Q: How can a small protein grip a surface that mixes exposed hydrophobic side chains, charged groups and a strand's polar backbone? The target is an ester cyclase from Actinomycetes, and the binder has 72 residues.

Target sequence: MTDIDSTTNADLEAFMHRFYTEFWNTGNVAAADDMIAEDLIHEFPPGWPTGREGFKKLVLTWRDAFPDLHEHVEFVMADGNRVLSRFRLTGTHQGNFYGIAPTGRSIDIHGVDVARLEDGKIVEYFYHEDTFGLFRQLGAFPEDYGSVAGTAVTSDEQSVTPR

Starting binder: MESKYFNDEEEFDEFIEKLEKDPGFQRYFSSSSEAFDEDLDYIWAALVKFEGKYYLIFALKDNIYAFLKLKQ

The predicted pose of the binder on its target:
């Protein structure tokens, strides 16, 4: 089964590169219909659509805030029907992002995706990105964040200097 | 709610568990440094919404834990 397994891995890797170039990096949500299962397994915030429609909302949420959003794939690795992608995510903050007014600041954060594919479509997807670094790069931390250590209220807590 | 800081993981966990039971608490997305091949300052972080405002909750490697009100 080596030829089939080898071809399948290369096909999965090519699929994921196409997913980023044709969907995520463009915001072309119609492309999702060919690449993502309707009942996609992914955990979205409460009140969001589920499945493929939730994922369309996700990409638009990011691109509304960062119109030049770009996921730079560093590598893709397939094993069976699962694909891991390591990426850097860049963009310029030019729209509202979770209540944060446009700052004009740039982001450049790392992340990893894991996708499970069946019948040529993504059926399960989860990701991790540098969420802490993201909001730090946006300048979204309160102004007193760096000066709070040693002055915080400590009813069983201690003020600490953030990094 | 104003930002809160902790240096005891159990106290932080209890605080977060209490907030998670509140129907106004919404977790949006999170990350763990264990998912990256990077030497990052933090263990995990999550974006949450509580009482109409956005917060970042996080754990740093030096036993620093926070529920941080974002500028918005």
């Amino acid at each position: 089964m080596t030829d089939i397994d080898s071809t399948t891995n290369a096909d999965l890797e090519a699929f994921m590169h196409r997913f980023y170039t044709e969907f995520w990096n463009t915001g072309n949500v119609a492309a999702a219909d060919d690449m993502i299962a309707e009942d996609l397994i992914h955990e979205f915030p409460p009140g969001w659509p589920t499945g493929r429609e939730g994922f369309k909302k996700l990409v638009l949420t990011w691109r509304d805030a960062f119109p030049d959003l770009h996921e730079h794939v560093e590598f893709v690795m397939a094993d069976g029907n699962r694909v891991l992608s390591r990426f850097r995510l860049t963009g310029t903050h030019q729209g509202n992002f979770y209540g944060i007014a446009p700052t004009g600041r740039s982001i450049d954060i790392h992340g990893v995706d894991v996708a499970r594919l069946e019948d040529g479509k993504i059926v399960e997807y989860f990701y991790h990105e540098d969420t802490f670094g993201l909001f730090r790069q946006l300048g979204a931390f309160p102004e007193d964040y760096g000066s709070v250590a040693g002055t915080a209220v400590t009813s069983d807590e201690q003020s600490v200097t953030p990094r | 709610m104003e930002s809160k800081y902790f240096n005891d993981e159990e106290e932080f966990d209890e605080f977060i568990e209490k907030l998670e039971k509140d129907p106004g608490f919404q977790r949006y997305f999170s990350s763990s440094s264990e998912a990256f091949d990077e030497d990052l300052d933090y263990i995990w972080a999550a974006l949450v919404k509580f009482e109409g405002k956005y917060y970042l909750i996080f754990a740093l490697k030096d036993n620093i834990y926070a529920f941080l009100k974002l500028k918005q």

A: It must cover the greasy patches while giving buried polar groups partners to replace water. All structures and effects discussed here are computed by modelling the interface, not measured. Each candidate is made from and compared with the reference, the best design so far.

Q: Binder L70, in a loop, rests on target F135 and A140. What does L70→G do?

A: Predicted affinity falls sharply, and the model cannot place the binder with confidence. Glycine removes the side chain and loosens the backbone, probably sacrificing a hydrophobic anchor.

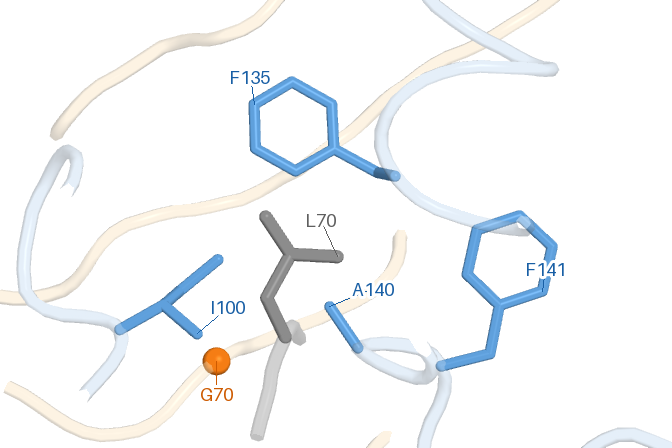
L70→G, laid onto the reference's pose near target I100, F135, A140 and F141, with the old side chain gray, the new residue orange and target residues blue. In every panel, a dashed line is a polar contact in that particular model; only those that persist from model to model count as bonds in the text.

Q: What about I64→L, on a strand where isoleucine touches target V160?

A: It scores above the reference and takes its place. Leucine lies against target V148 and A149 instead. The two side chains are isomers, so shape is the likely reason: branching farther from the backbone seems to suit this helical patch.

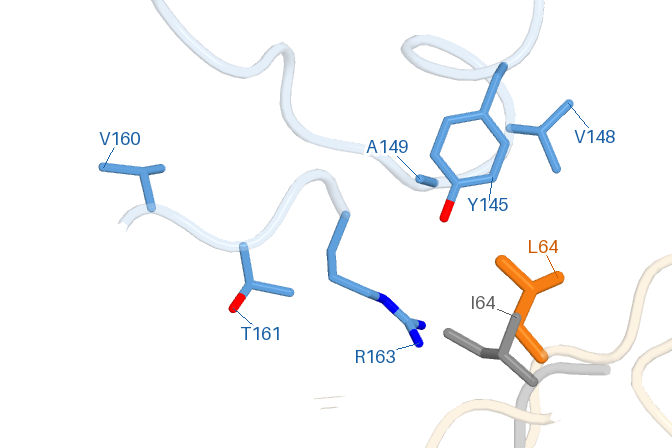
I64→L near target V148, A149 and V160.

Q: Binder F36 covers target H110 to V112 and H128 to D130, while L56 meets target F132, F135 and F141. What follows from F36→Y with L56→T?

A: This is a much poorer predicted binder, with no reliable docking arrangement. Threonine is short and polar for a site among three phenylalanines, though the added hydroxyl at 36 could also be responsible.

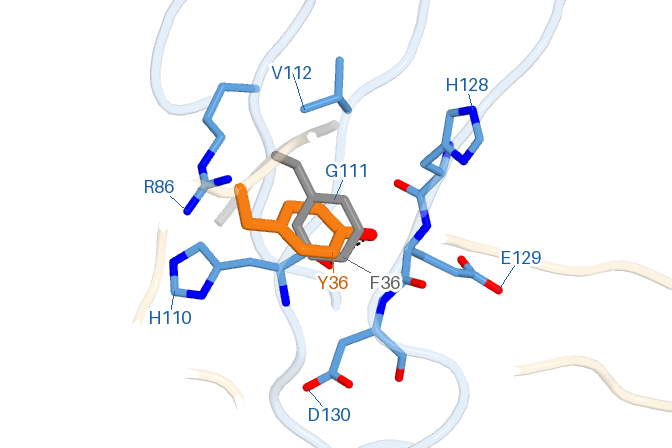
F36→Y near target H110, V112, H128 and D130.

Q: And Y28→W with L60→V? The tyrosine sits on target P45 and Y98, the leucine on target F132 and R163.

A: The pair comes out far behind in the prediction. Tryptophan adds target P46, but valine hardly reaches F132, and binder F29, A35 and F36 each lose a contact. The larger ring may shift the strand, or the shorter side chain may leave a gap.

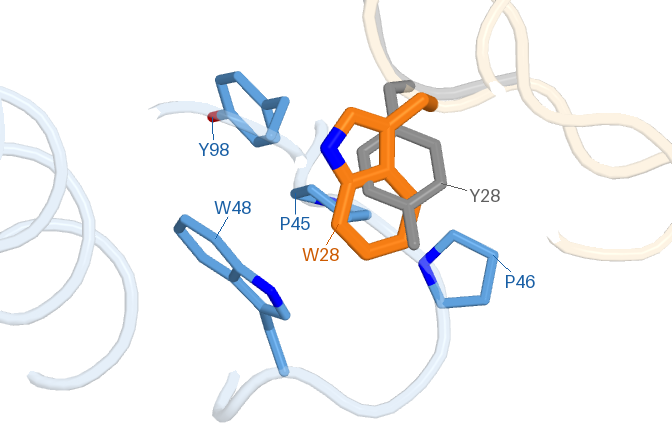
Y28→W near target P45, P46 and Y98.

Q: Take S3→N, S31→D and A66→G. Binder S3 grazes target P142, S31 touches target H128 and hydrogen-bonds to T131 and the E129 backbone, and A66 has no lasting contact.

A: Together they are predicted to boost binding, and all three enter the reference. N3 hydrogen-bonds to target D144, D31 keeps serine's contacts, and G66 stays clear. Binder F29 trades target T131 for P45 and L58, L70 gains target I100, and binder D62 loses its salt bridge to R163. The new hydrogen bond may help, but no single substitution can be credited.

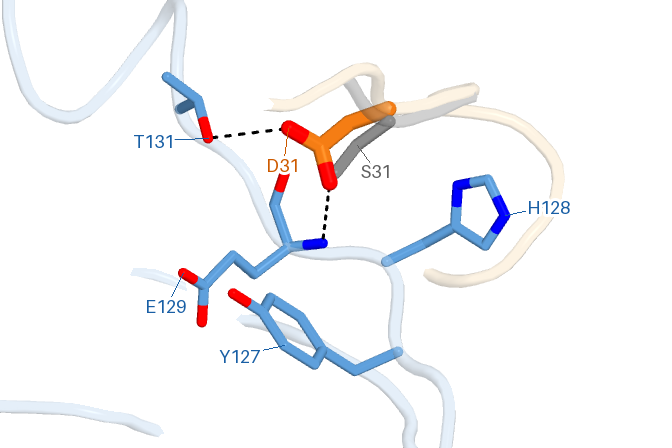
S31→D near target H128, E129 and T131.

Q: Binder K69 only brushes target A140 and P142. How does K69→E fare?

A: Predicted affinity is essentially unchanged, so lysine stays. Glutamate is just as peripheral, which probably explains why reversing the charge matters so little.

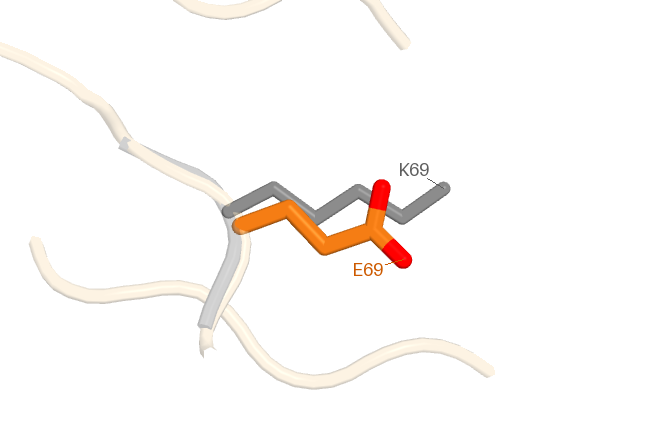
K69→E, with no target residue close enough to be drawn.

Q: In the reference, Y28 lies against target P45, P46 and Y98. What happens with Y28→N?

A: It scores far below the reference. Asparagine retains only P45, and binder D31 loses its hydrogen bond to target T131, although S32 gains bonds nearby. A small amide presumably cannot replace a broad ring against prolines and a tyrosine.

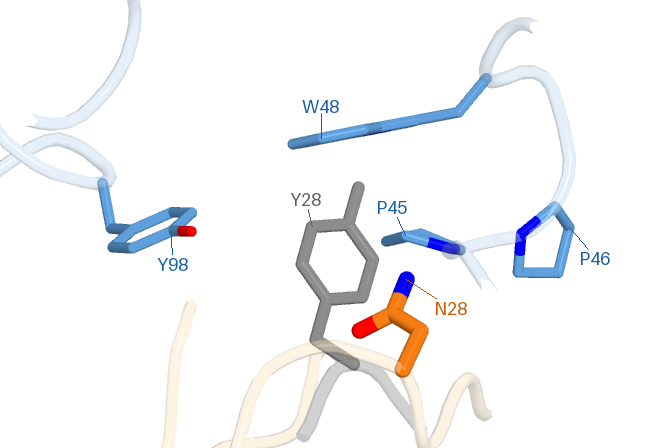
Y28→N near target P45, P46 and Y98.

Q: Binder Y5 hydrogen-bonds to target D144 and touches Y145 and V148, and L64 meets target V148 and A149. What of Y5→R with L64→M?

A: They are predicted to diminish binding greatly. Arginine keeps only Y145, forming no salt bridge with D144, and methionine scarcely reaches A149. Binder N3 also stops packing against D144. Both flexible replacements seem to cover this helix poorly, though their effects cannot be separated.

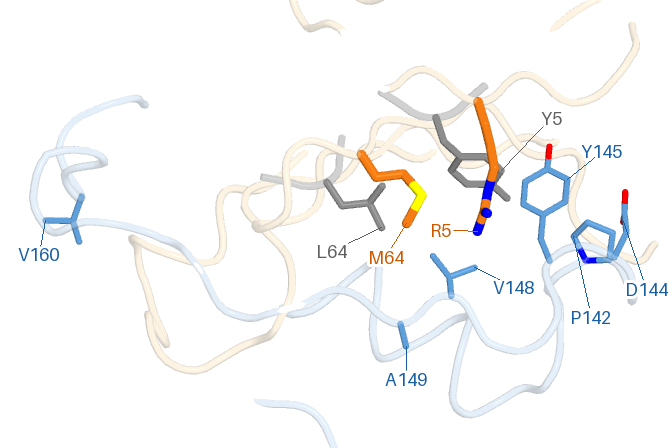
Y5→R and L64→M near target D144, Y145, V148 and A149.

Q: Suppose Y5→A, at that same helix, accompanies F29→W, where phenylalanine touches target P45, L58 and Y98?

A: Predicted affinity drops steeply. Alanine holds only target V148. Tryptophan keeps Y98 and hydrogen-bonds to target T131, but leaves P45 and L58. One new bond probably cannot repay the packing lost at two sites.

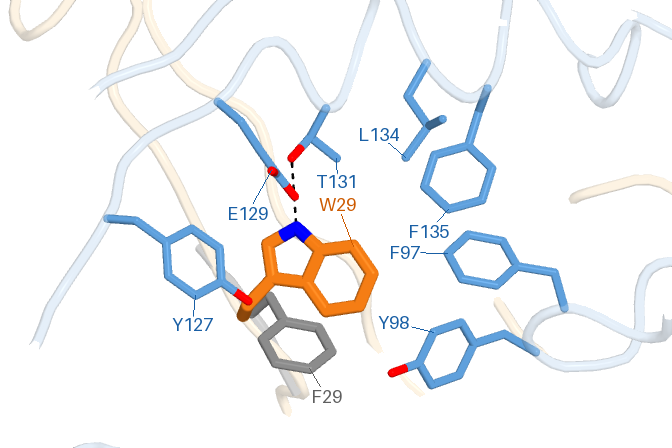
F29→W near target Y98, E129 and T131.

Q: Consider E11→D, D31→S and Q72→A. Binder E11 has no stable contact, D31 engages target H128, E129 and T131, and Q72 touches target G99 and I100.

A: This candidate comes out behind in the prediction. D11 stays off the target, and S31 keeps E129 but loses H128 and the T131 bond. A72 exchanges its packing for a backbone hydrogen bond with target A101. The losses at either 31 or 72 could explain the decline.

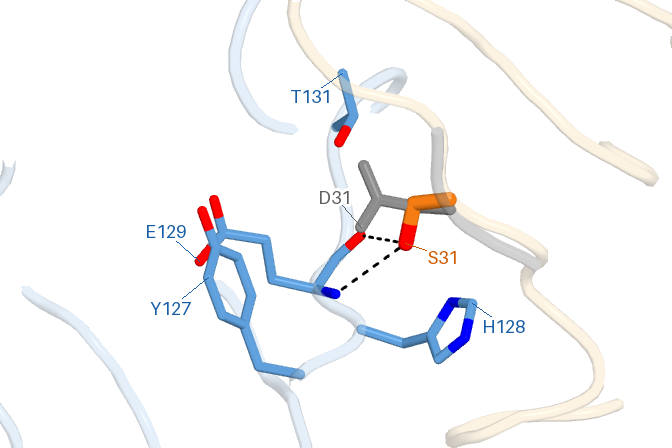
D31→S near target H128, E129 and T131.

Q: What does Y28→I do in tyrosine's place against target P45, P46 and Y98?

A: It makes a poorer predicted binder, though the drop is smaller than with asparagine. Isoleucine keeps P45 and Y98 but misses P46, and binder F29 moves from target P45 and L58 to T131 and F135. Hydrophobicity appears to do part of the job, with tyrosine's shape also mattering.

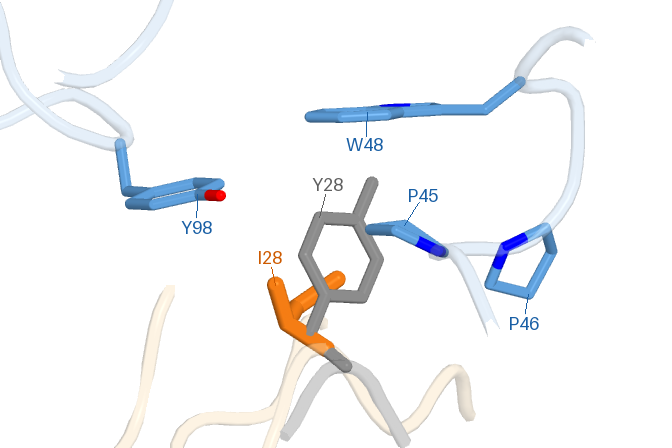
Y28→I near target P45, P46 and Y98.

Q: How about S32→N with F36→I? Binder S32 bonds through its backbone to target H128. F36 does so to target R86, and covers H110 to V112 and H128 to D130.

A: Predicted affinity rises, making this the reference. Both backbone bonds persist, N32 adds packing against H128, and I36 gives up only G111 and V112. Binder S30 gains a backbone hydrogen bond to H128, and K71 a salt bridge with target E143. The strand may seat better, but either substitution could be the cause.

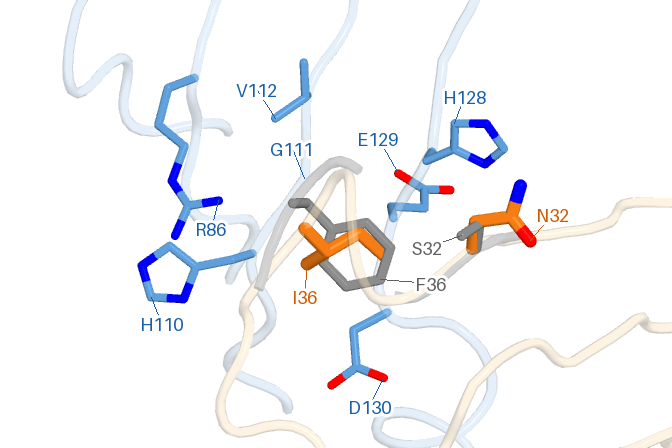
F36→I and S32→N near target R86, H110 and H128.

Q: Binder F29 contacts target P45, L58 and Y98, and L47 contacts target Y98 and F135. What comes of F29→Y with L47→Y?

A: The pair scores well below the reference, by a large margin. Y29 hydrogen-bonds to the backbone of target Y127 and E129, and Y47 to that of Y98. Yet position 29 abandons its former partners, binder Y28 loses target P46, and S30 loses its H128 bond. Satisfying the hydroxyls may pull the binder from a better fit.

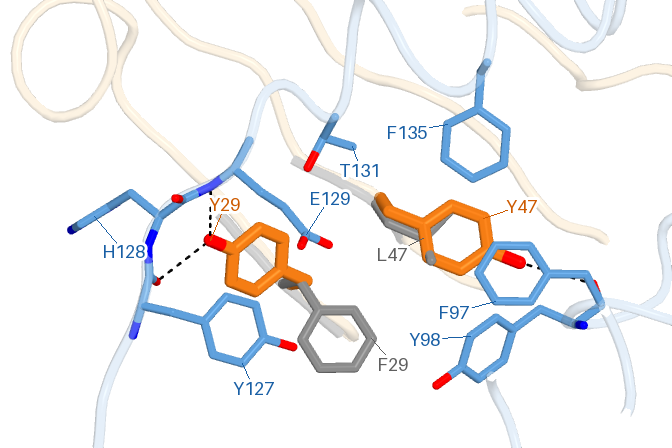
F29→Y and L47→Y near target Y98, Y127, E129 and F135.

Q: What about D31→S, I36→Y and K69→P? Binder D31 bonds to target E129 and T131, I36 touches target H110 and H128 to D130, and K69 skims target A140 and P142.

A: The prediction puts this candidate far behind. S31 keeps both bonds, and Y36 adds target G111 and V112 plus bonds to the E129 and D130 backbone, so these contacts do not explain the result. P69 barely meets A140. Proline might distort its strand, and binder N3 and Y5 do lose contact with target D144, but the cause is unresolved.

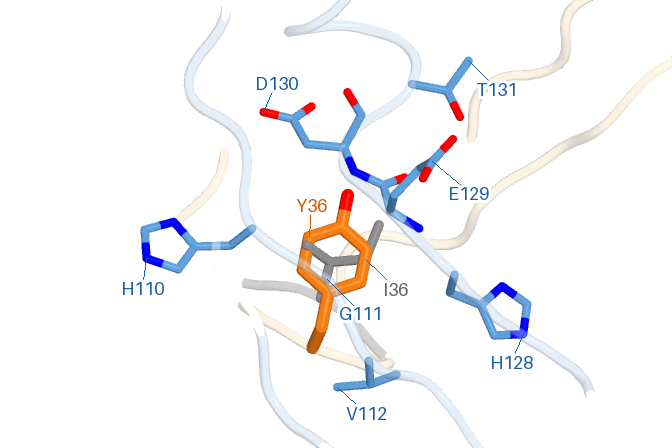
I36→Y near target G111, V112, E129 and D130.

Q: Binder L47 rests on target Y98 and F135, and L70 on target I100, F135, A140 and F141. What is the effect of L47→A with L70→K?

A: The result is a far poorer predicted binder whose position on the target is uncertain. Alanine likely leaves a hollow, while lysine brings charge to a nonpolar patch. That fits the glycine result at 70, although 47 may contribute too.

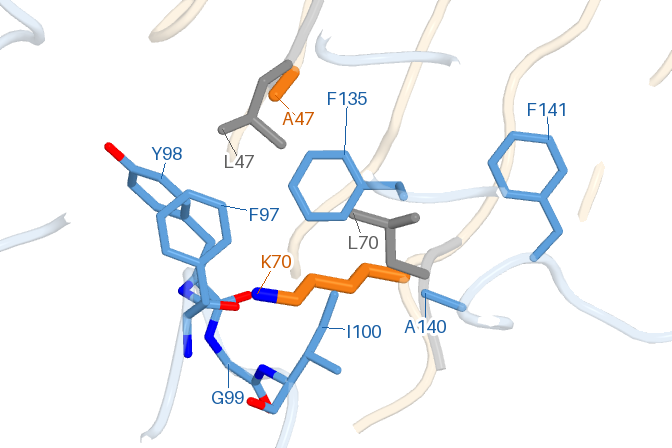
L70→K and L47→A, laid onto the reference's pose near target Y98, I100, F135 and F141.

Q: And Y28→F with I36→N? The tyrosine meets target P45, P46 and Y98, and the isoleucine target R86, H110 and H128 to D130.

A: These are predicted to diminish binding severely. F28 misses P46, N36 has no persistent contact, and the binder's S30 bond and K71 salt bridge disappear. Losing the packing at 36 is a plausible cause, but tyrosine's missing hydroxyl may also count.

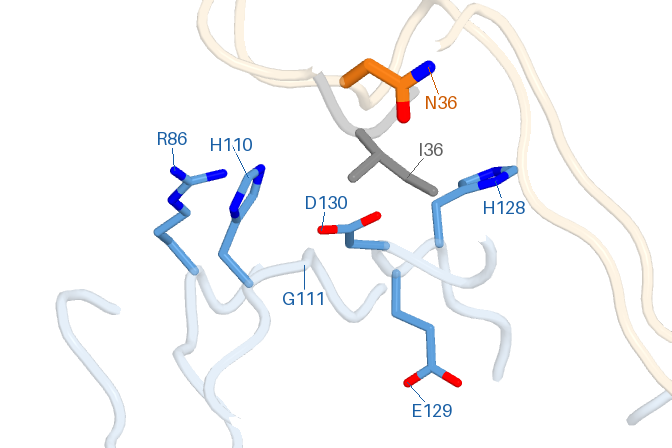
I36→N near target R86, H110, H128 and D130.

Q: Which design is best overall?

A: The one carrying S3→N, S31→D, S32→N, F36→I, I64→L and A66→G. It is a far better predicted binder than the start, with a confidently modelled interface.

Final binder: MENKYFNDEEEFDEFIEKLEKDPGFQRYFSDNSEAIDEDLDYIWAALVKFEGKYYLIFALKDNLYGFLKLKQ

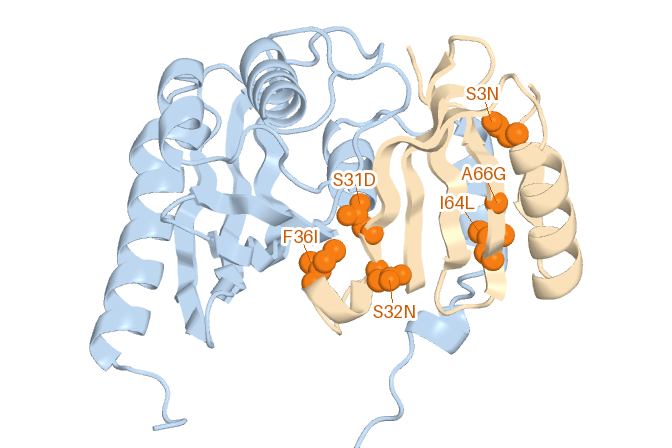
The final complex, with the target pale blue, the binder pale orange and side chains that differ from the start as orange spheres.

Q: What does this target want from a binder?

A: The predictions favor hydrophobic coverage around a hydrogen-bonded strand. Single substitutions give the clearest evidence: tyrosine at binder 28 against target P45, P46 and Y98, leucine at 64 against target V148 and A149, and leucine at 70 beside target F135.

Combined substitutions suggest keeping binder L47, L56 and L60 on the target's aromatic rings, F29 near target P45 and L58, and N3 and Y5 at target D144. They also favor D31 and N32 along target H128 to T131, with a nonpolar residue such as isoleucine at 36. Binder position 69 tolerates either charge.

The predictions argue against shrinking the hydrophobic anchors, making them charged or polar, or giving up their packing for extra hydrogen bonds.